# Mutations in a nanobody against a FeoA domain protein

The target is a FeoA domain protein from Eubacteriales.

Target sequence: MRSLAQLERDEKCRVERLLLAGDMKRRLMDLGFTKGTTVTCVLCGSGIKAYLVRGAVIALRNEDADKVPVSEIKN

Starting nanobody, numbered sequentially: EVQLVESGGGLVQPGGSLRLSCVGSGRMSDVVLMGWYRQAPGQEPEFLARILSDGYTDYADSVKGRFTISRDLAKSTVYLQMDYLKPEDTAVYYCNAQRAGGIFEAWGQGTQVTVSS

The two are predicted to dock like this:
Amino acid sequence: MRSLAQLERDEKCRVERLLLAGDMKRRLMDLGFTKGTTVTCVLCGSGIKAYLVRGAVIALRNEDADKVPVSEIKN
Amino acid sequence: EVQLVESGGGLVQPGGSLRLSCVGSGRMSDVVLMGWYRQAPGQEPEFLARILSDGYTDYADSVKGRFTISRDLAKSTVYLQMDYLKPEDTAVYYCNAQRAGGIFEAWGQGTQVTVSS
């Protein structure tokens, strides 16, 4: 299963769930990282990426983004 | 916390150049994303450029080829080089900094750029 950390620049995906725990999970849910939400990778670094979610750009380190499974957006 | 101060704005003729600076202080080591935005009176804020902590950059289509974001890690400073300035670039320019996960986001007070003959 792919994760947010594996997205390429400009790739869009849909969030499946959050395997994170604690305050980070709660924070990401509040920002819109919830099942079914579309997320776009807008900038890809070597250990960190920036994502467009619900109109906001949020940077995540790859270790956190790896805990967010995603699916392809189907036509 | 993180505090940001922009400088380098001013009055410039069309076709001219300016370099804006954004100096950060406080806990800058946790900042992973910095960017520049602008707002003209009566307009919504407009994204211009952003830079990740590892140096990767992104630009709005409206400024590609004219604006360049860069940084000096030793000085905790991000720059916006603006070339070929047009009257439409007249606005207050803001610097922004974000920690991972968007836990904290800081904004500067802004610096005025006026492009007029």

All structures and effects described here come from computation, not from experiment.

## p.Leu52Met and p.Gln98Val

In the nanobody, Leu52 of CDR2 rests against target Leu43 and Ile48, while Gln98 of CDR3 hydrogen-bonds to the backbone of target Val57 and Ala59. With methionine and valine in their places, predicted binding is much weaker. The candidate cannot be placed reliably on the target. Valine's side chain cannot form those hydrogen bonds, but either mutation could be responsible.

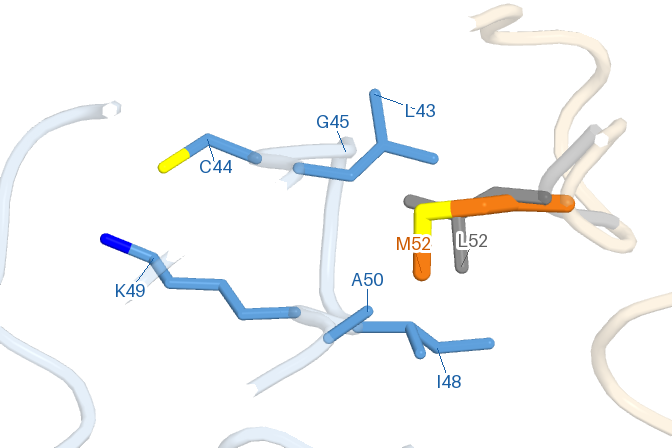
Mutation p.Leu52Met, with the old side chain gray, the new one orange, and target residues including Leu43 and Ile48 blue. The close-ups each come from a single predicted structure, whose polar contacts are dashed; the text follows the consensus of the predictions, so the two can differ.

## p.Tyr56Ala and p.Ile103Pro

Binder Tyr56 (CDR2) lies along target Leu43, Cys44 and Gly45, and binder Ile103 (CDR3) touches target Arg27. Changing them to alanine and proline is predicted to boost binding, and both mutations are kept. Ala56 retains the Leu43 contact and Pro103 reaches target Leu31 as well as Arg27, although binder Asp54 loses a hydrogen bond to target Ser46. Proline may stiffen the loop against the target's helix, but its contribution is not isolated.

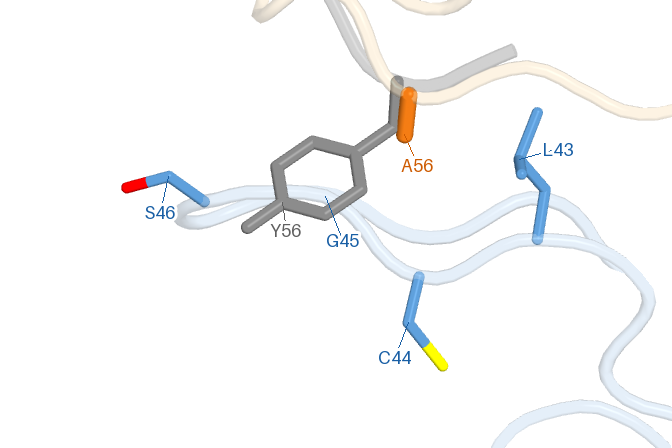
Mutation p.Tyr56Ala beside target Leu43, Cys44 and Gly45.

## p.Leu52Tyr and p.Asp58Tyr

Tyrosines replace two CDR2 residues: Leu52, which contacts target Leu43 and Ile48, and Asp58, which touches Leu43 and forms a salt bridge with target Arg9. Computed binding goes down sharply from the best design so far, and no dependable pose emerges. The rings may be too bulky for the space around Leu43.

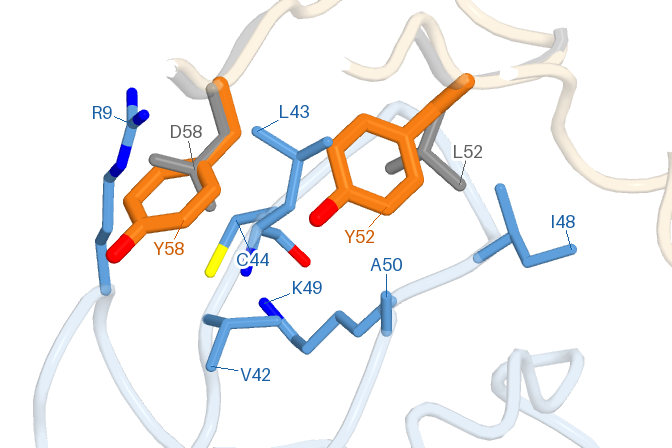
Mutations p.Leu52Tyr and p.Asp58Tyr, overlaid on the earlier pose, near target Arg9, Leu43 and Ile48.

## p.Arg99Tyr and p.Gly102Asn

In CDR3, Arg99 only grazes target Ala59, and the backbone of Gly102 hydrogen-bonds to target Arg27. Tyrosine and asparagine here are predicted to stabilize the complex, so both carry forward. Tyr99 has no lasting target contact and Asn102 just brushes Arg27, which leaves the gain unexplained.

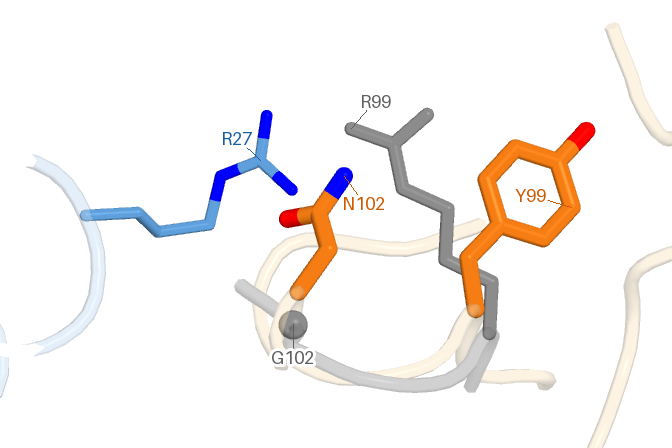
Mutations p.Arg99Tyr and p.Gly102Asn with target Arg27.

## p.Phe104Pro

Proline replaces CDR3 Phe104, which has no consistent contact with the target. Predicted binding is stronger, making this the best design so far. Pro104 also stays off the target, but binder Asn102 gains a hydrogen bond to target Arg27, while binder Gln98 loses its bond to target Ala59. The effect is probably indirect, through loop shape.

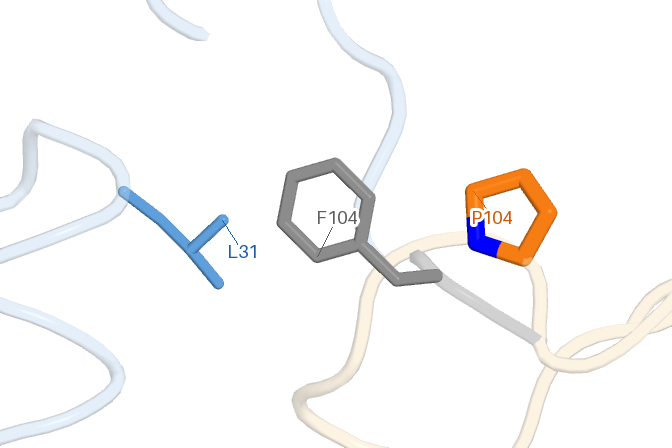
Mutation p.Phe104Pro with target Leu31.

## p.Asp58Tyr

This candidate changes only binder Asp58, the partner of target Arg9 and Leu43. Tyrosine is predicted to diminish binding greatly. The ring touches both residues without a salt bridge, and its bulk may fit poorly there.

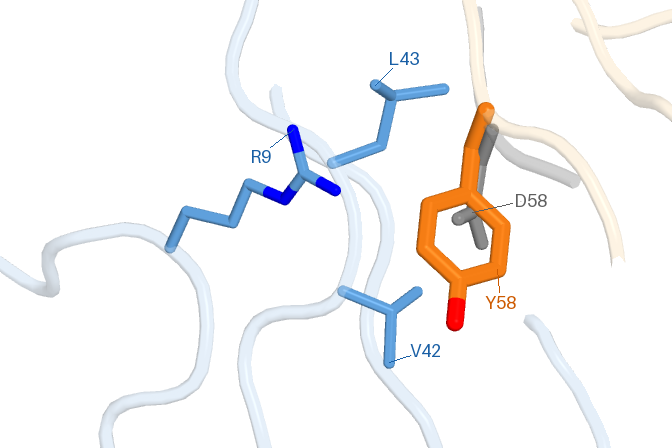
Mutation p.Asp58Tyr near target Arg9, Val42 and Leu43.

## p.Ala100Arg and p.Asn102Arg

CDR3 Ala100 lightly touches target Ala59 and Arg61, and nearby Asn102 contacts and hydrogen-bonds to target Arg27. Making both arginine is predicted to destabilize the complex severely, and the binding pose becomes uncertain. Repulsion from the target's Arg27 and Arg61 is a plausible cause.

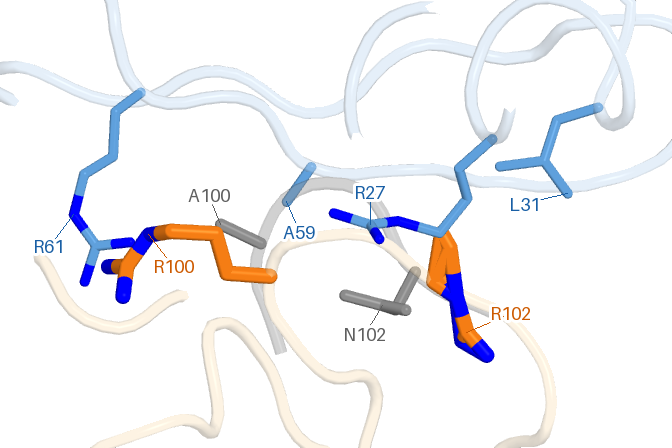
Mutations p.Ala100Arg and p.Asn102Arg, overlaid on the earlier pose, near target Arg27, Ala59 and Arg61.

## p.Val32Phe

Val32 in CDR1 sits against target Ile48. With phenylalanine there, computed binding goes down steeply. The ring still meets Ile48 and extends to target Arg61, but it probably needs more room than the site offers.

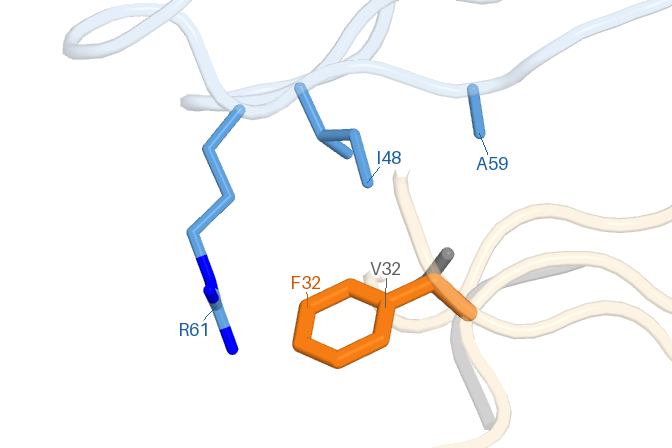
Mutation p.Val32Phe beside target Ile48, Ala59 and Arg61.

## p.Asp58Asn

Asparagine keeps the shape of binder Asp58 but removes the charge that pairs with target Arg9. Predicted binding is essentially unchanged, and aspartate stays. Asn58 still touches target Leu43, suggesting that the salt bridge adds little.

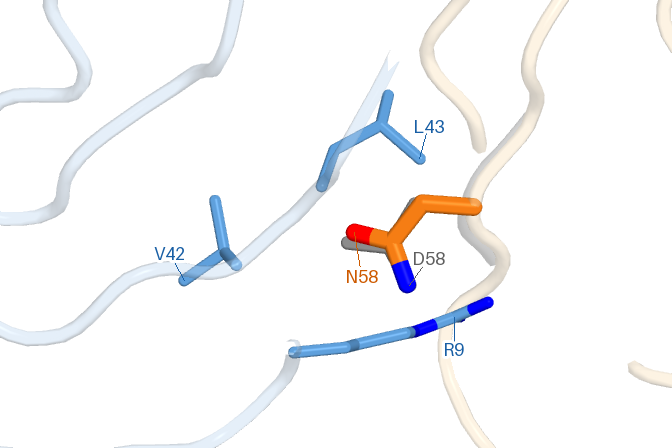
Mutation p.Asp58Asn with target Arg9 and Leu43.

## p.Ser53Thr and p.Asp58Ala

In CDR2, Ser53 skims target Ile48, and Asp58 meets target Arg9 and Leu43. Computed binding holds about level with threonine and alanine, and neither is adopted. Thr53 makes no persistent contact, while Ala58 keeps Leu43. Again the salt bridge looks dispensable.

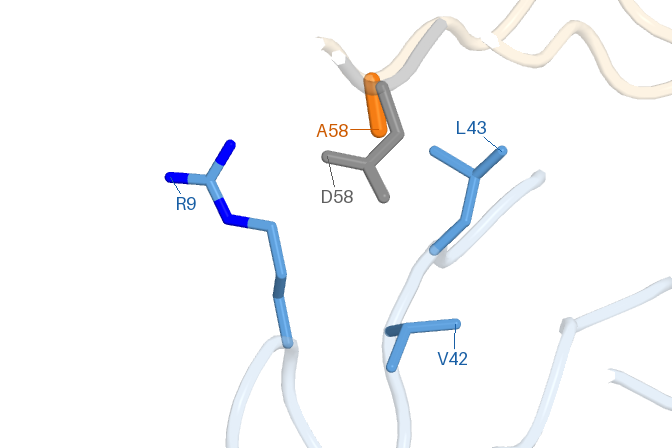
Mutation p.Asp58Ala near target Arg9, Val42 and Leu43.

## p.Asn102Gly and p.Pro103Ile

Binder Asn102, hydrogen-bonded to target Arg27, and Pro103, resting on target Leu31, return to their starting identities. Predicted binding is weaker than for the best design so far. Gly102 only grazes target Ile58 and Ala59, and Ile103 touches Arg27 instead of Leu31. Binder Gln98 regains its bond to Ala59, which apparently cannot make up for the altered hold on the helix.

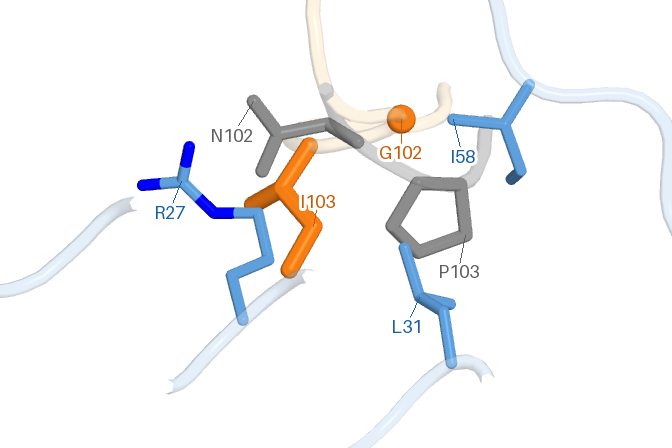
Mutations p.Asn102Gly and p.Pro103Ile beside target Arg27, Leu31 and Ile58.

## p.Arg50Lys and p.Gly101Phe

CDR2 Arg50 lies across target Leu43 and Val57, and CDR3 Gly101 pairs backbone to backbone with target Ala59. Lysine and phenylalanine together are predicted to diminish binding substantially. Phe101 keeps that pairing, adds a backbone hydrogen bond to target Arg27, and contacts target Met24, Arg27, Leu28, Leu60 and Asp64. However, Lys50 loses Leu43, and binder Leu33, Ala56 and Asn102 lose their packing. The ring may lever the nanobody out of position, though lysine could also contribute.

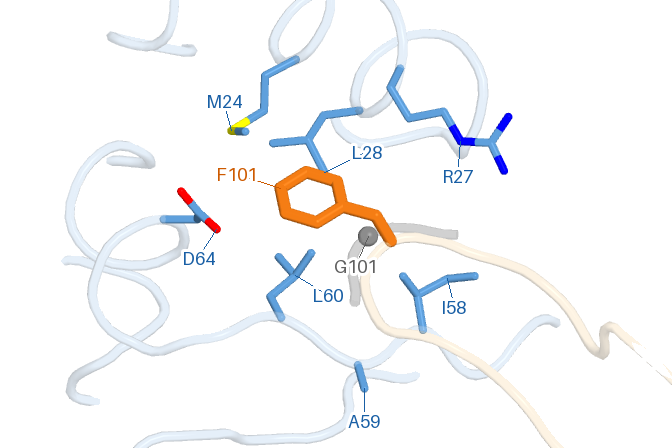
Mutation p.Gly101Phe among target Met24, Arg27, Leu28 and Leu60.

## p.Asp58Leu

Leucine takes the place of binder Asp58 next to target Arg9 and Leu43. Computed binding goes down. Leu58 keeps only the Leu43 contact. Since asparagine and alanine are tolerated and tyrosine is not, hydrophobic bulk is a likelier cause than lost charge.

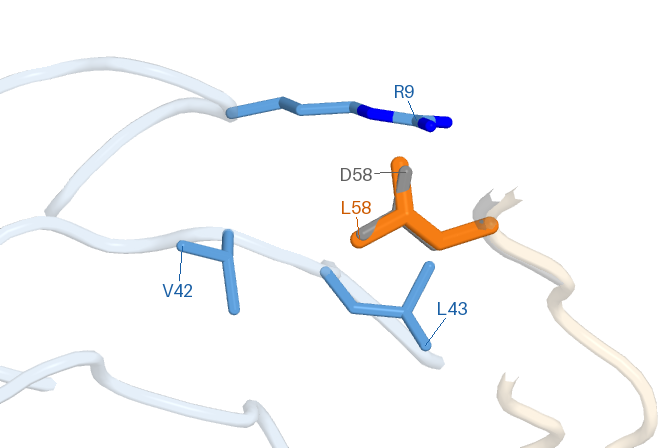
Mutation p.Asp58Leu beside target Arg9 and Leu43.

## p.Leu33Tyr

CDR1 Leu33, which presses on target Ala59, becomes tyrosine. Predicted binding is far weaker, and the candidate has no well-defined placement. The longer, more polar side chain may not fit against this strand of the target.

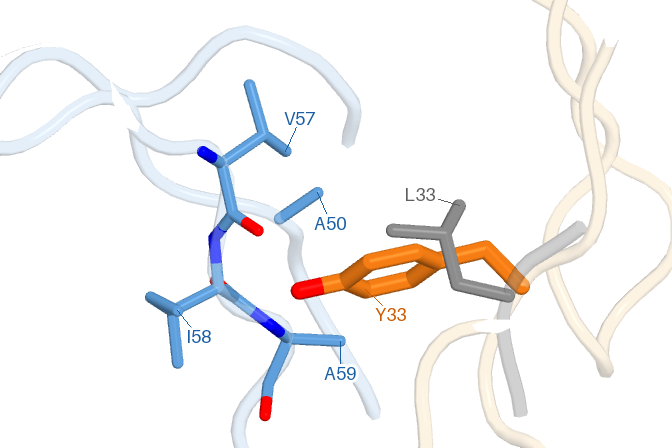
Mutation p.Leu33Tyr, overlaid on the earlier pose, near target Val57, Ile58 and Ala59.

## p.Asp54Tyr and p.Pro103Met

CDR2 Asp54 touches the target's loop at Gly45 and Ser46, hydrogen-bonding to the Ser46 backbone, while binder Pro103 meets target Leu31. Tyrosine and methionine here are predicted to destabilize the complex markedly. Tyr54 touches Ser46 without the hydrogen bond, and Met103 keeps Leu31. Binder Ala56 and Asn102 come away from target Leu43 and Arg27, respectively. Both binder loops seem disturbed, and the mutations' effects cannot be separated.

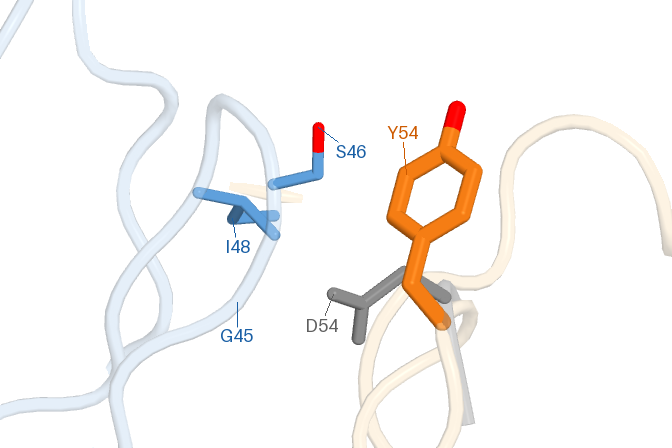
Mutation p.Asp54Tyr with target Gly45, Ser46 and Ile48.

## p.Arg50Met

Methionine replaces binder Arg50, which spans target Leu43 and Val57. The mutation is predicted to diminish binding. Met50 keeps Leu43 but trades Val57 for target Val42, and binder Gln98 recovers its bond to target Ala59. Arginine's longer reach may bridge the two hydrophobic residues better.

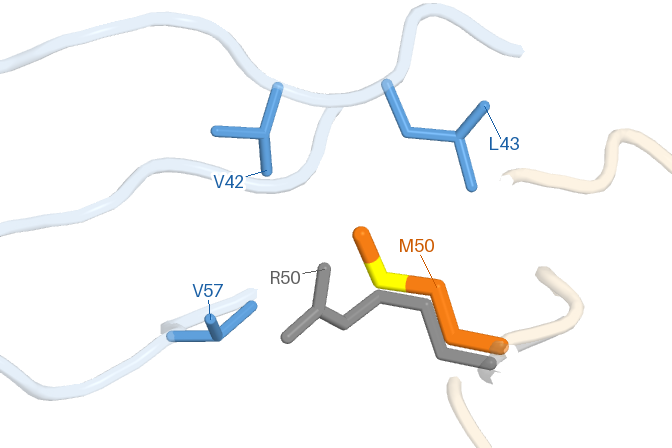
Mutation p.Arg50Met near target Val42, Leu43 and Val57.

## The resulting design and what the predictions favor

The best design overall carries p.Tyr56Ala, p.Arg99Tyr, p.Gly102Asn, p.Ile103Pro and p.Phe104Pro. Its predicted binding is much stronger than that of the starting nanobody, and its interface is modelled with confidence.

Final sequence: EVQLVESGGGLVQPGGSLRLSCVGSGRMSDVVLMGWYRQAPGQEPEFLARILSDGATDYADSVKGRFTISRDLAKSTVYLQMDYLKPEDTAVYYCNAQYAGNPPEAWGQGTQVTVSS

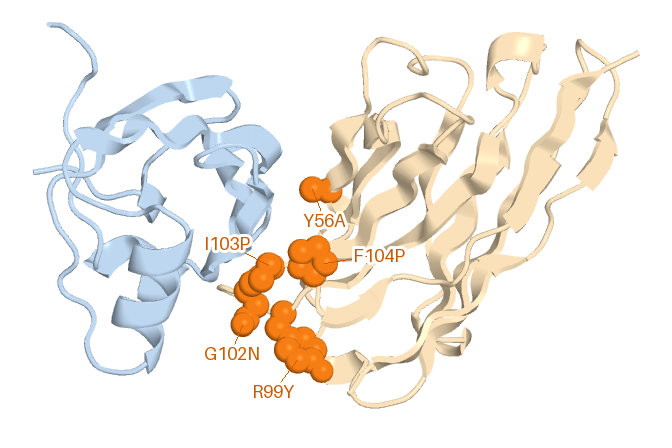
The whole final complex, with the target pale blue, the binder pale orange, and side chains that differ from the start as orange spheres.

The predictions favor a binder that covers the target's hydrophobic strand residues Leu43, Ile48, Val57 and Ala59 with aliphatic side chains (Val32, Leu33, Leu52 and Ala56) and the long arm of Arg50. Hydrogen bonds to the target's backbone come from the polar side chains of binder Asp54 and Gln98 and from the backbone of Gly101. Binder position 58 does best with a compact residue, charged or not.

At the target's helix, the favored CDR3 offers polar Asn102 to target Arg27 and Pro103 to target Leu31, with Pro104 probably shaping the loop. Changes to avoid are aromatic rings at binder positions 32, 33 and 58, leucine at 58 and methionine at 50. Rings at 52, 54 and 101 and arginines at 100 and 102 also look unfavorable, though the evidence comes only from paired mutations. Fit appears to matter more to predicted binding than extra contact.